# Reshaping a nanobody's interface with ribosomal protein bS6

The target was the bacterial small ribosomal subunit protein bS6.

Target sequence: MAGEVRDYEMVYILRPDLDEEGRRAKIAKVQQIIESEEGTVQTTDEWGTRILAYEIDHFREGYYVLVTFALPADRVRKVEERLAMDDALLRYQTVRVSKN

Starting nanobody, numbered sequentially along the chain: EVQLLESGGGEVQPGGSLRLSCAASGFTLSDFYMSWYRQAPGKQREWVSIIDSDGSISYAESVKGRFTISRDNAKNTLYLQMSSLRAEDTAVYYCARTYDLFGRYEAPVVAYWGQGTLVTVKP

Computed backbone of the complex, before any changes:
Amino acid sequence: MAGEVRDYEMVYILRPDLDEEGRRAKIAKVQQIIESEEGTVQTTDEWGTRILAYEIDHFREGYYVLVTFALPADRVRKVEERLAMDDALLRYQTVRVSKN
Amino acid sequence: EVQLLESGGGEVQPGGSLRLSCAASGFTLSDFYMSWYRQAPGKQREWVSIIDSDGSISYAESVKGRFTISRDNAKNTLYLQMSSLRAEDTAVYYCARTYDLFGRYEAPVVAYWGQGTLVTVKP
């Protein structure tokens, strides 16, 4: 159960002050973090710039991305720990999904 | 693929009751935070209620004690039981699949909206 591969969704918010190249690099980095923990990214859906519910680091907007992936369940914490270390990510939430 | 279909709206007298349903397809409803919103004519869409994946529930102050959110996991359906209805409850009601990115139930992030169902409370 702990190492069993499960499907997940994550919504994350990038700083709005990244240029296009920087944004591409951060989206790729999130994918690389997932893959380095034996995960497989299935889709990445860029929702674009939206207003935040409150200011974070003096930003009122952020760039929202939805990523779906498969990952061993015991690796979710490590993925999130690595994401927490990146100042470009303002917020993220991972949800386990039941449909395979 | 993700679809949310609301039903159960209609015309009701003040003090009356209605039960709204939201049939979900393309995902397992209990995996997600699910919310009801409403939009009165000429007003901004406002949050009404949320049920999280663990079953924890919260309500907007304006509906607390009158509305009850629930779900039926076997039918993959979200409900909003409305009672003691008032004229100010007149609105299009939307169900939504949401995330809690900000740690505040009253400010969820909406991933998908339903089409809406109209509730009219007549004087």
């Amino acid at each position: 159960m702990a190492g069993e591969v499960r499907d997940y969704e994550m919504v994350y918010i990038l700083r709005p002050d990244l240029d296009e190249e920087g944004r591409r690099a951060k989206i790729a980095k999130v994918q690389q973090i997932i893959e380095s923990e034996e995960g497989t990214v299935q889709t990445t859906d860029e929702w674009g710039t939206r207003i935040l519910a409150y200011e974070i680091d003096h930003f009122r907007e952020g760039y929202y991305v939805l990523v779906t992936f498969a990952l061993p369940a015991d690796r979710v914490r490590k993925v999130e720990e690595r994401l927490a270390m990146d100042d470009a990510l303002l917020r993220y939430q991972t949800v386990r999904v039941s449909k395979n | 693929e993700v679809q949310l279909l609301e039903s159960g709206g209609g015309e009701v007298q003040p003090g009356g009751s209605l039960r709204l349903s939201c049939a979900a397809s393309g995902f397992t409803l209990s995996d997600f935070y699910m919310s009801w919103y409403r939009q009165a004519p000429g007003k901004q869409r406002e949050w009404v209620s949320i049920i999280d994946s663990d079953g924890s529930i919260s309500y907007a102050e304006s509906v607390k004690g009158r509305f009850t959110i629930s779900r039926d996991n076997a039918k993959n359906t979200l409900y909003l039981q409305m009672s003691s209805l008032r004229a100010e409850d007149t609105a299009v009601y939307y169900c939504a699949r949401t995330y809690d990115l900000f740690g505040r139930y009253e400010a969820p992030v909406v991933a998908y909206w339903g089409q809406g169902t109209l509730v009219t409370v007549k004087p």

All structures described here, and all gains or losses in binding, were computed rather than measured.

## CDR3 and CDR1 against the target's strands

The first variant carried L101F/Y112P. In the binder's CDR3, Leu101 lay against target Val11, Ile13, Tyr64, Arg91, Tyr92 and Gln93, while Tyr112 only grazed target Leu66. The mutations severely compromised predicted affinity, and the starting design remained the incumbent. The variant could not be placed reliably on the target. Phenylalanine may have crowded the leucine's site, or proline may have distorted the base of the loop.

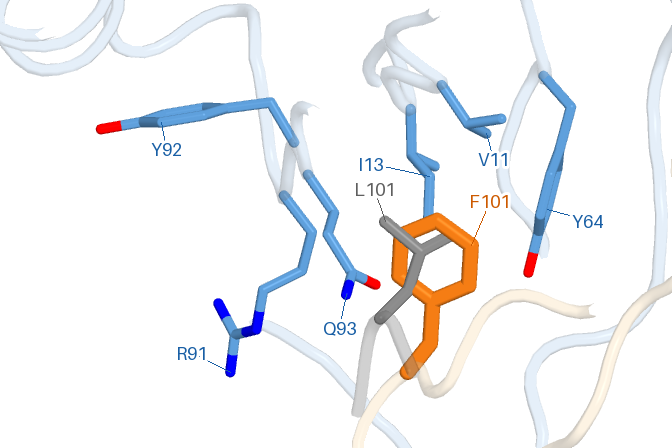
L101F near target Val11, Ile13, Tyr64 and Gln93, with the old side chain gray, the new one orange and target residues blue. Each close-up shows one of several predicted models, with close polar atoms joined by dashes; the discussion ignores those that don't recur across predictions.

Next came F32W/D100Y. Phe32, in the binder's CDR1, rested on target Glu9, Val95 and Val97, and the backbone of binder Asp100 hydrogen-bonded to target Gln93. Relative to the incumbent, the pair made the nanobody a far poorer predicted binder. No dependable complex emerged. Both mutations added bulk, so crowding was a possible cause.

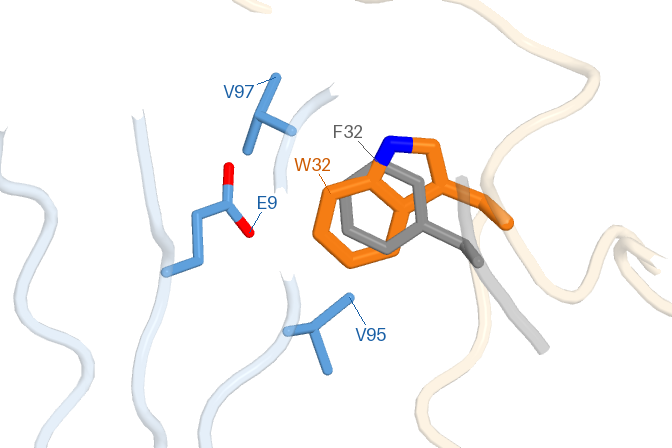
F32W beside target Glu9, Val95 and Val97.

T28Q/F32V/L101A changed binder Thr28, which touched target Ser98, together with Phe32 and Leu101 on the target's strands. This variant was predicted to bind much more loosely, and its position on the target was uncertain. Shrinking two hydrophobic side chains probably removed useful packing, though the glutamine could also have contributed.

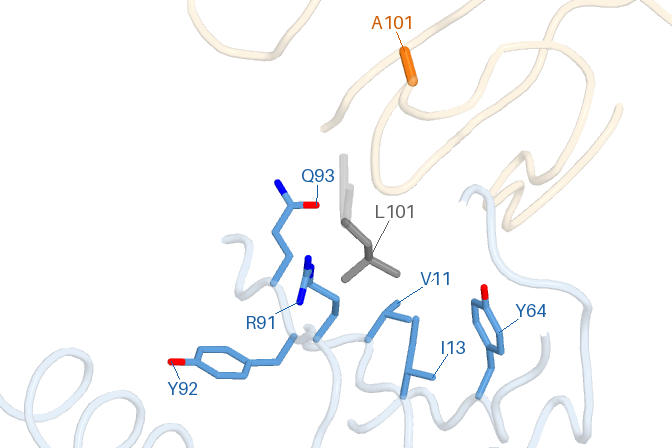
L101A, with the variant laid onto the earlier design's pose, near target Val11, Ile13, Tyr64 and Tyr92.

R97Y/Y99F altered two partners of target Glu9. Binder Arg97 formed a salt bridge with it, while binder Tyr99 hydrogen-bonded to it and lay on target Val11, Gln93 and Val95. Introducing the pair sharply lowered computed affinity and left no clear binding mode. Removing a countercharge and a hydrogen bond together may have left the glutamate poorly compensated.

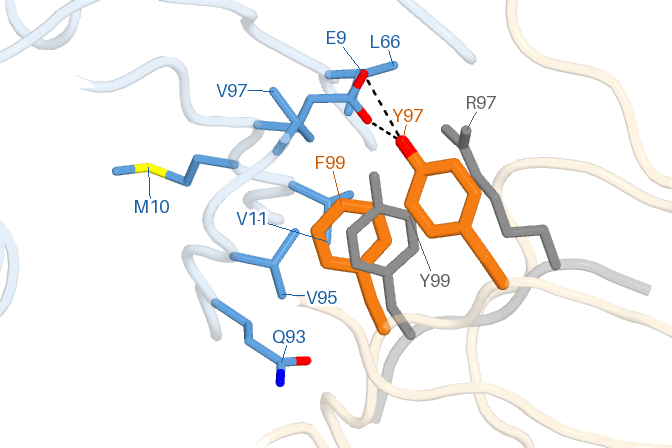
R97Y/Y99F among target residues including Glu9, Val11, Leu66 and Val95.

## Contacts with the target's loops and strands

In D31Y/F102Y/V109A, binder Asp31 had touched target Val97 and hydrogen-bonded to Ser98. Binder Phe102 had nestled among target Ile13, Leu52, Ala53, Tyr54 and Ile56, its backbone bonded to Tyr54, and binder Val109 had met target Tyr64. The mutations badly compromised predicted affinity. Without a trustworthy structure the cause stayed open, although an added hydroxyl might have suited the largely nonpolar surroundings of Phe102 poorly.

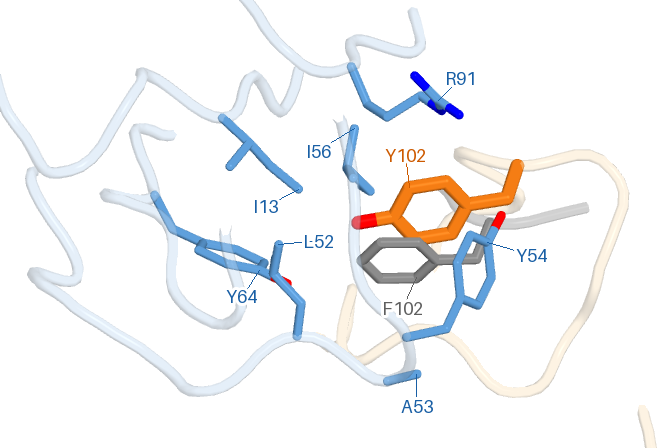
F102Y with target Ile13, Leu52, Ala53, Tyr54 and Ile56.

T28I/Y99F/R104I replaced binder Thr28 on target Ser98, binder Tyr99 at target Glu9, and binder Arg104 against target Tyr54. The result was a better predicted binder than the starting design, and it became the incumbent.

Ile28 reached target Asn100 as well as Ser98. Phe99 gave up the hydrogen bond but packed against target Glu9, Val11, Gln93, Val95 and now Leu66, while Ile104 stayed on Tyr54. Elsewhere, binder Val109 gained target Trp47 and binder Phe32 lost Glu9. Broader packing plausibly explained the gain. Y99F had also appeared in the unsuccessful R97Y/Y99F, which suggested that the hydroxyl was dispensable as long as Arg97 remained.

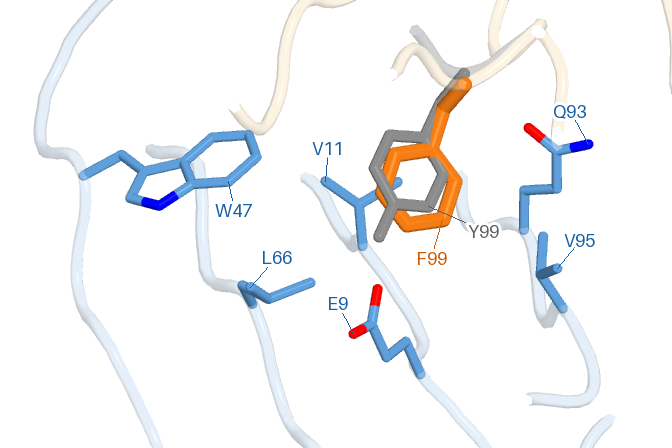
Y99F with target Glu9, Val11, Trp47, Leu66, Gln93 and Val95.

D100E/A111V enlarged two binder side chains. Asp100 bonded through its backbone to target Gln93, and Ala111 sat against target Trp47. The variant was predicted to bind far more loosely than the incumbent, with no well-defined placement. Branched valine may not have fitted against the tryptophan, or the longer glutamate may have unsettled CDR3.

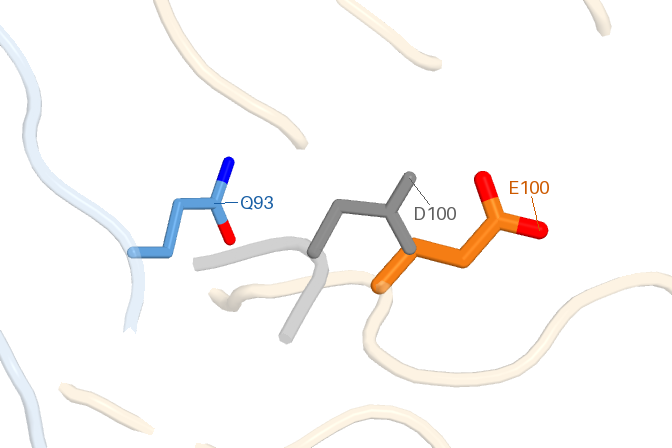
D100E beside target Gln93.

G26R/D31N paired a change at binder Gly26, which had no persistent target contact, with one at Asp31, which hydrogen-bonded to target Ser98. Introducing them lowered predicted affinity. Arg26 found no stable partner, Asn31 merely brushed target Val95 and Arg96, and binder Ile28 lost target Asn100. CDR1 seemed to have slipped from the target's C-terminal tail, perhaps because a neutral amide accepted the serine's hydrogen bond less well than a carboxylate.

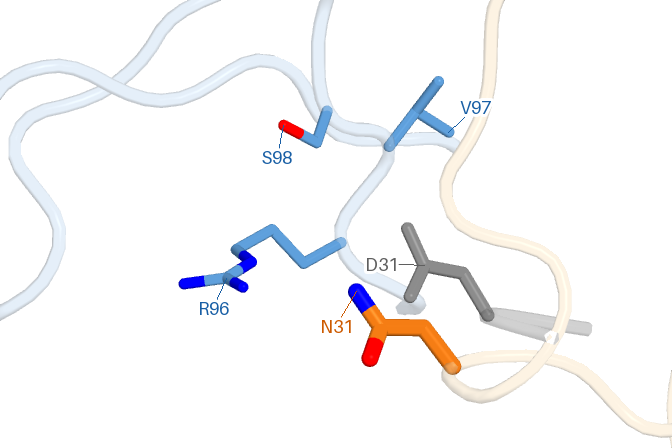
D31N near target Arg96, Val97 and Ser98.

L101I/F102L kept both binder positions hydrophobic. Leu101 contacted target Val11, Ile13 and Arg91 through Gln93, while Phe102 spanned target Ile13 and the loop around Tyr54. The mutations greatly compromised modelled affinity. Ile101 retained the leucine's contacts, but Leu102 held only target Ala53 and Tyr54, losing Ile13, Leu52 and Ile56. The backbone hydrogen bonds survived, so the missing reach of the ring was the likelier cause, although isoleucine's different shape could have mattered too.

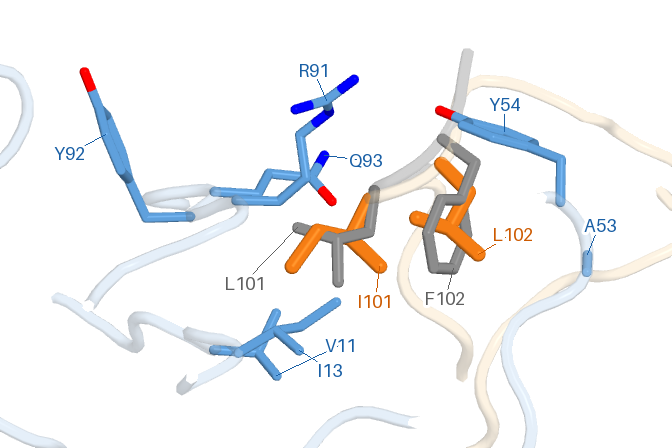
L101I/F102L with target Val11, Ile13, Ala53, Tyr54 and Arg91 through Gln93.

I28T/F99Y/P108S restored two original binder residues and replaced Pro108, which made no lasting target contact. Ile28 had touched target Ser98 and Asn100, and Phe99 had covered the strands around target Val11 and Leu66. Relative to the incumbent, this was a much poorer predicted binder, with no reliable complex. The reversions may have undone useful packing, and losing proline may have made CDR3 more flexible.

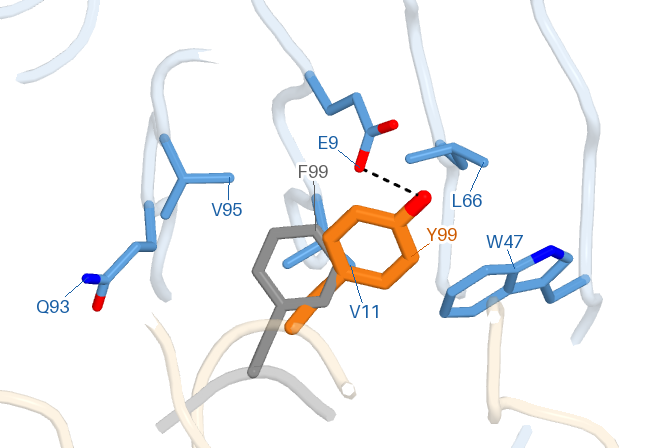
F99Y near target Glu9, Val11, Leu66 and Val95.

## CDR1 and the target's C-terminal stretch

F32L/D100N changed binder Phe32, then resting on target Val95 and Val97, and binder Asp100, whose backbone bonded to target Gln93. The variant was predicted to bind more tightly and became the incumbent. Leu32 kept only Val95, binder Asn100 preserved the backbone bond, and the backbone of binder Gly26 gained a hydrogen bond to the target's own Asn100. A smaller residue may have let CDR1 settle along the tail, though removing the aspartate's charge could equally have helped.

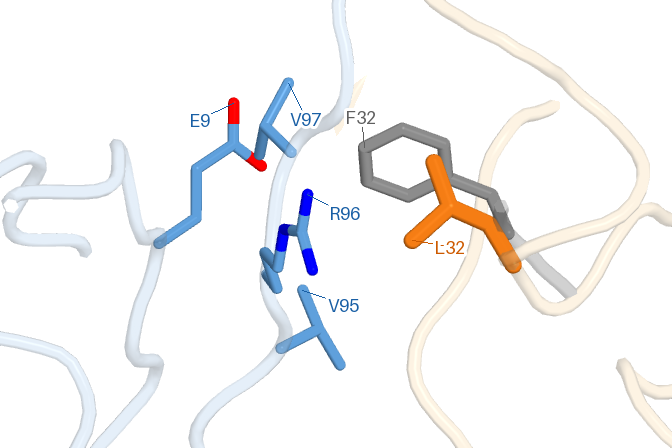
F32L with target Glu9, Val95, Arg96 and Val97.

F27S/D31N/L32D fell entirely within the binder's CDR1. The backbone of Phe27 bonded to target Asn100, Asp31 bonded to target Ser98, and Leu32 touched target Val95. Introducing these mutations steeply lowered expected affinity.

Ser27 only skimmed target Val97, and neither Asn31 nor Asp32 held a contact. Binder Ser30 gained a bond to the backbone of target Arg96, but binder Gly26 and Ile28 lost their hydrogen bonds to the tail. A charge beside a valine was probably unfavorable, and removing Phe27 may have changed the loop's shape.

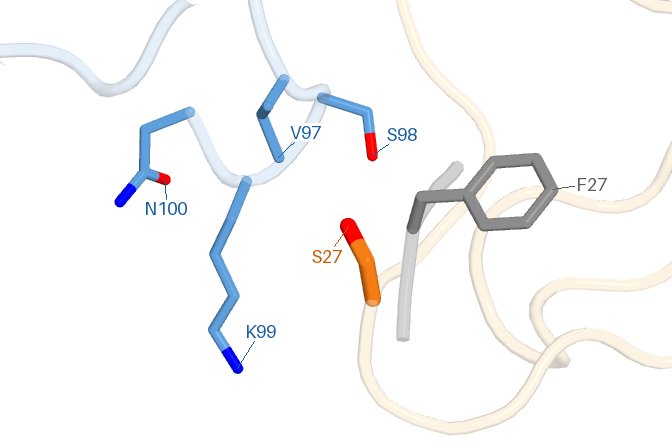
F27S beside target Val97, Ser98, Lys99 and Asn100.

F27W/L32W placed tryptophans at binder Phe27, with its backbone bond to target Asn100, and Leu32, on target Val95. The mutations heavily compromised predicted affinity. Trp27 lacked that bond and lightly touched target Ser98 and Lys99. Yet Trp32 contacted target Val95 and Val97, and binder Asp31 gained a salt bridge to target Arg96. The contacts did not readily explain so large a drop, though the bulky rings may have strained CDR1.

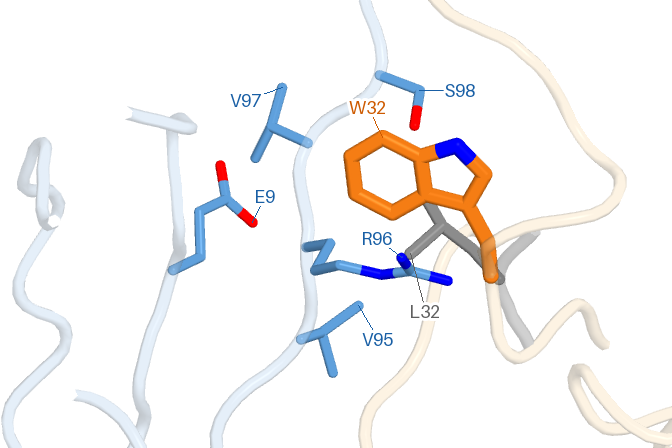
L32W with target Glu9 and Val95 through Ser98.

I28T/L32F returned the binder's CDR1 to its original sequence. Ile28 had lain along target Ser98, Lys99 and Asn100, sharing a backbone-to-backbone bond with Ser98, while Leu32 met target Val95. The reversions made a poorer predicted binder than the incumbent.

Thr28 kept that bond and added another to the Ser98 backbone, but packed only against Ser98. Phe32 regained target Val97, and binder Asn76 touched target Asn100. However, binder Gly26 and Phe27 lost their backbone bonds to that asparagine, suggesting that holding the end of the tail was worth more than the added contacts.

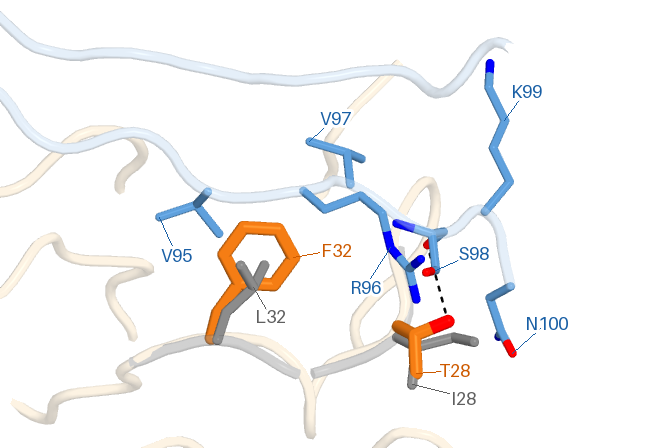
I28T/L32F along target Val95 through Asn100.

## CDR3 around target Tyr54

F99Y/F102L changed two binder rings, Phe99 on target Glu9, Val11, Leu66, Gln93 and Val95, and Phe102 between target Ile13 and the Tyr54 loop. The variant was predicted to bind far more loosely and yielded no convincing arrangement. Both substitutions had appeared in earlier losing variants, consistent with a preference for phenylalanine, but their effects could not be separated.

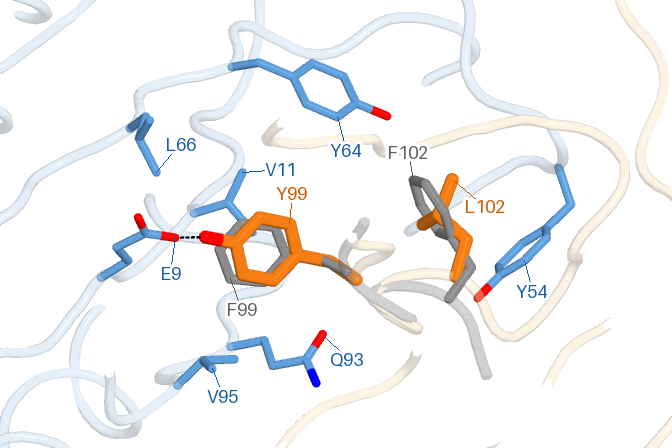
F99Y/F102L near target Glu9, Val11, Tyr54, Tyr64 and Leu66.

I104R/V110P altered binder Ile104, which leaned on target Tyr54, and Val110, which scarcely reached target Trp47. Introducing the pair raised predicted affinity, and both mutations were kept. Arg104 still lay on Tyr54 and Pro110 still just grazed Trp47, so the contacts did not explain the gain. Proline may have stiffened CDR3 in a useful shape, or arginine may have suited a partly exposed site better.

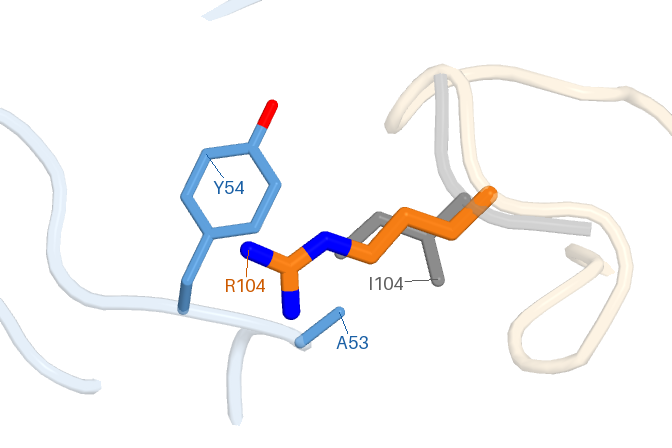
I104R beside target Ala53 and Tyr54.

## The whole interface

This last variant was the best overall and was predicted to bind far better than the start. It carried T28I/F32L/Y99F/D100N/V110P, with binder position 104 back at its original arginine.

Final sequence: EVQLLESGGGEVQPGGSLRLSCAASGFILSDLYMSWYRQAPGKQREWVSIIDSDGSISYAESVKGRFTISRDNAKNTLYLQMSSLRAEDTAVYYCARTFNLFGRYEAPVPAYWGQGTLVTVKP

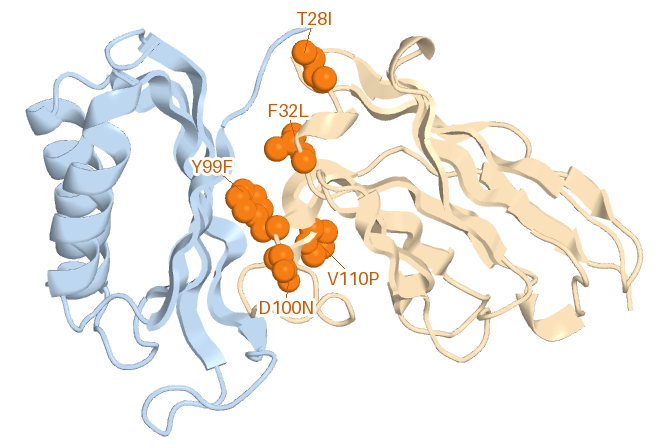
The final complex, with the target pale blue, the binder pale orange and side chains that differ from the start as orange spheres.

Because every variant combined mutations, preferences at single positions remained inferences. The predictions favored a hydrophobic CDR3 core, with binder Phe99 over target Val11 and Leu66, Leu101 against target Ile13 and Arg91 through Gln93, and Phe102 reaching from target Ile13 to the Tyr54 loop. Around it, the best design paired binder Arg97 with target Glu9, laid Arg104 on target Tyr54, and kept compact Val109 and Ala111 against target Trp47, with proline between them and neutral asparagine at binder position 100.

In CDR1, the predictions favored aliphatic Ile28 and Leu32, Asp31 as a hydrogen-bond partner for target Ser98, and unchanged Gly26 and Phe27, with the backbone running close along the target's tail. They disfavored variants that replaced binder Arg97, Leu101, Phe102 or Asp31, put serine or tryptophan at position 27, or put tryptophan, valine or aspartate at position 32.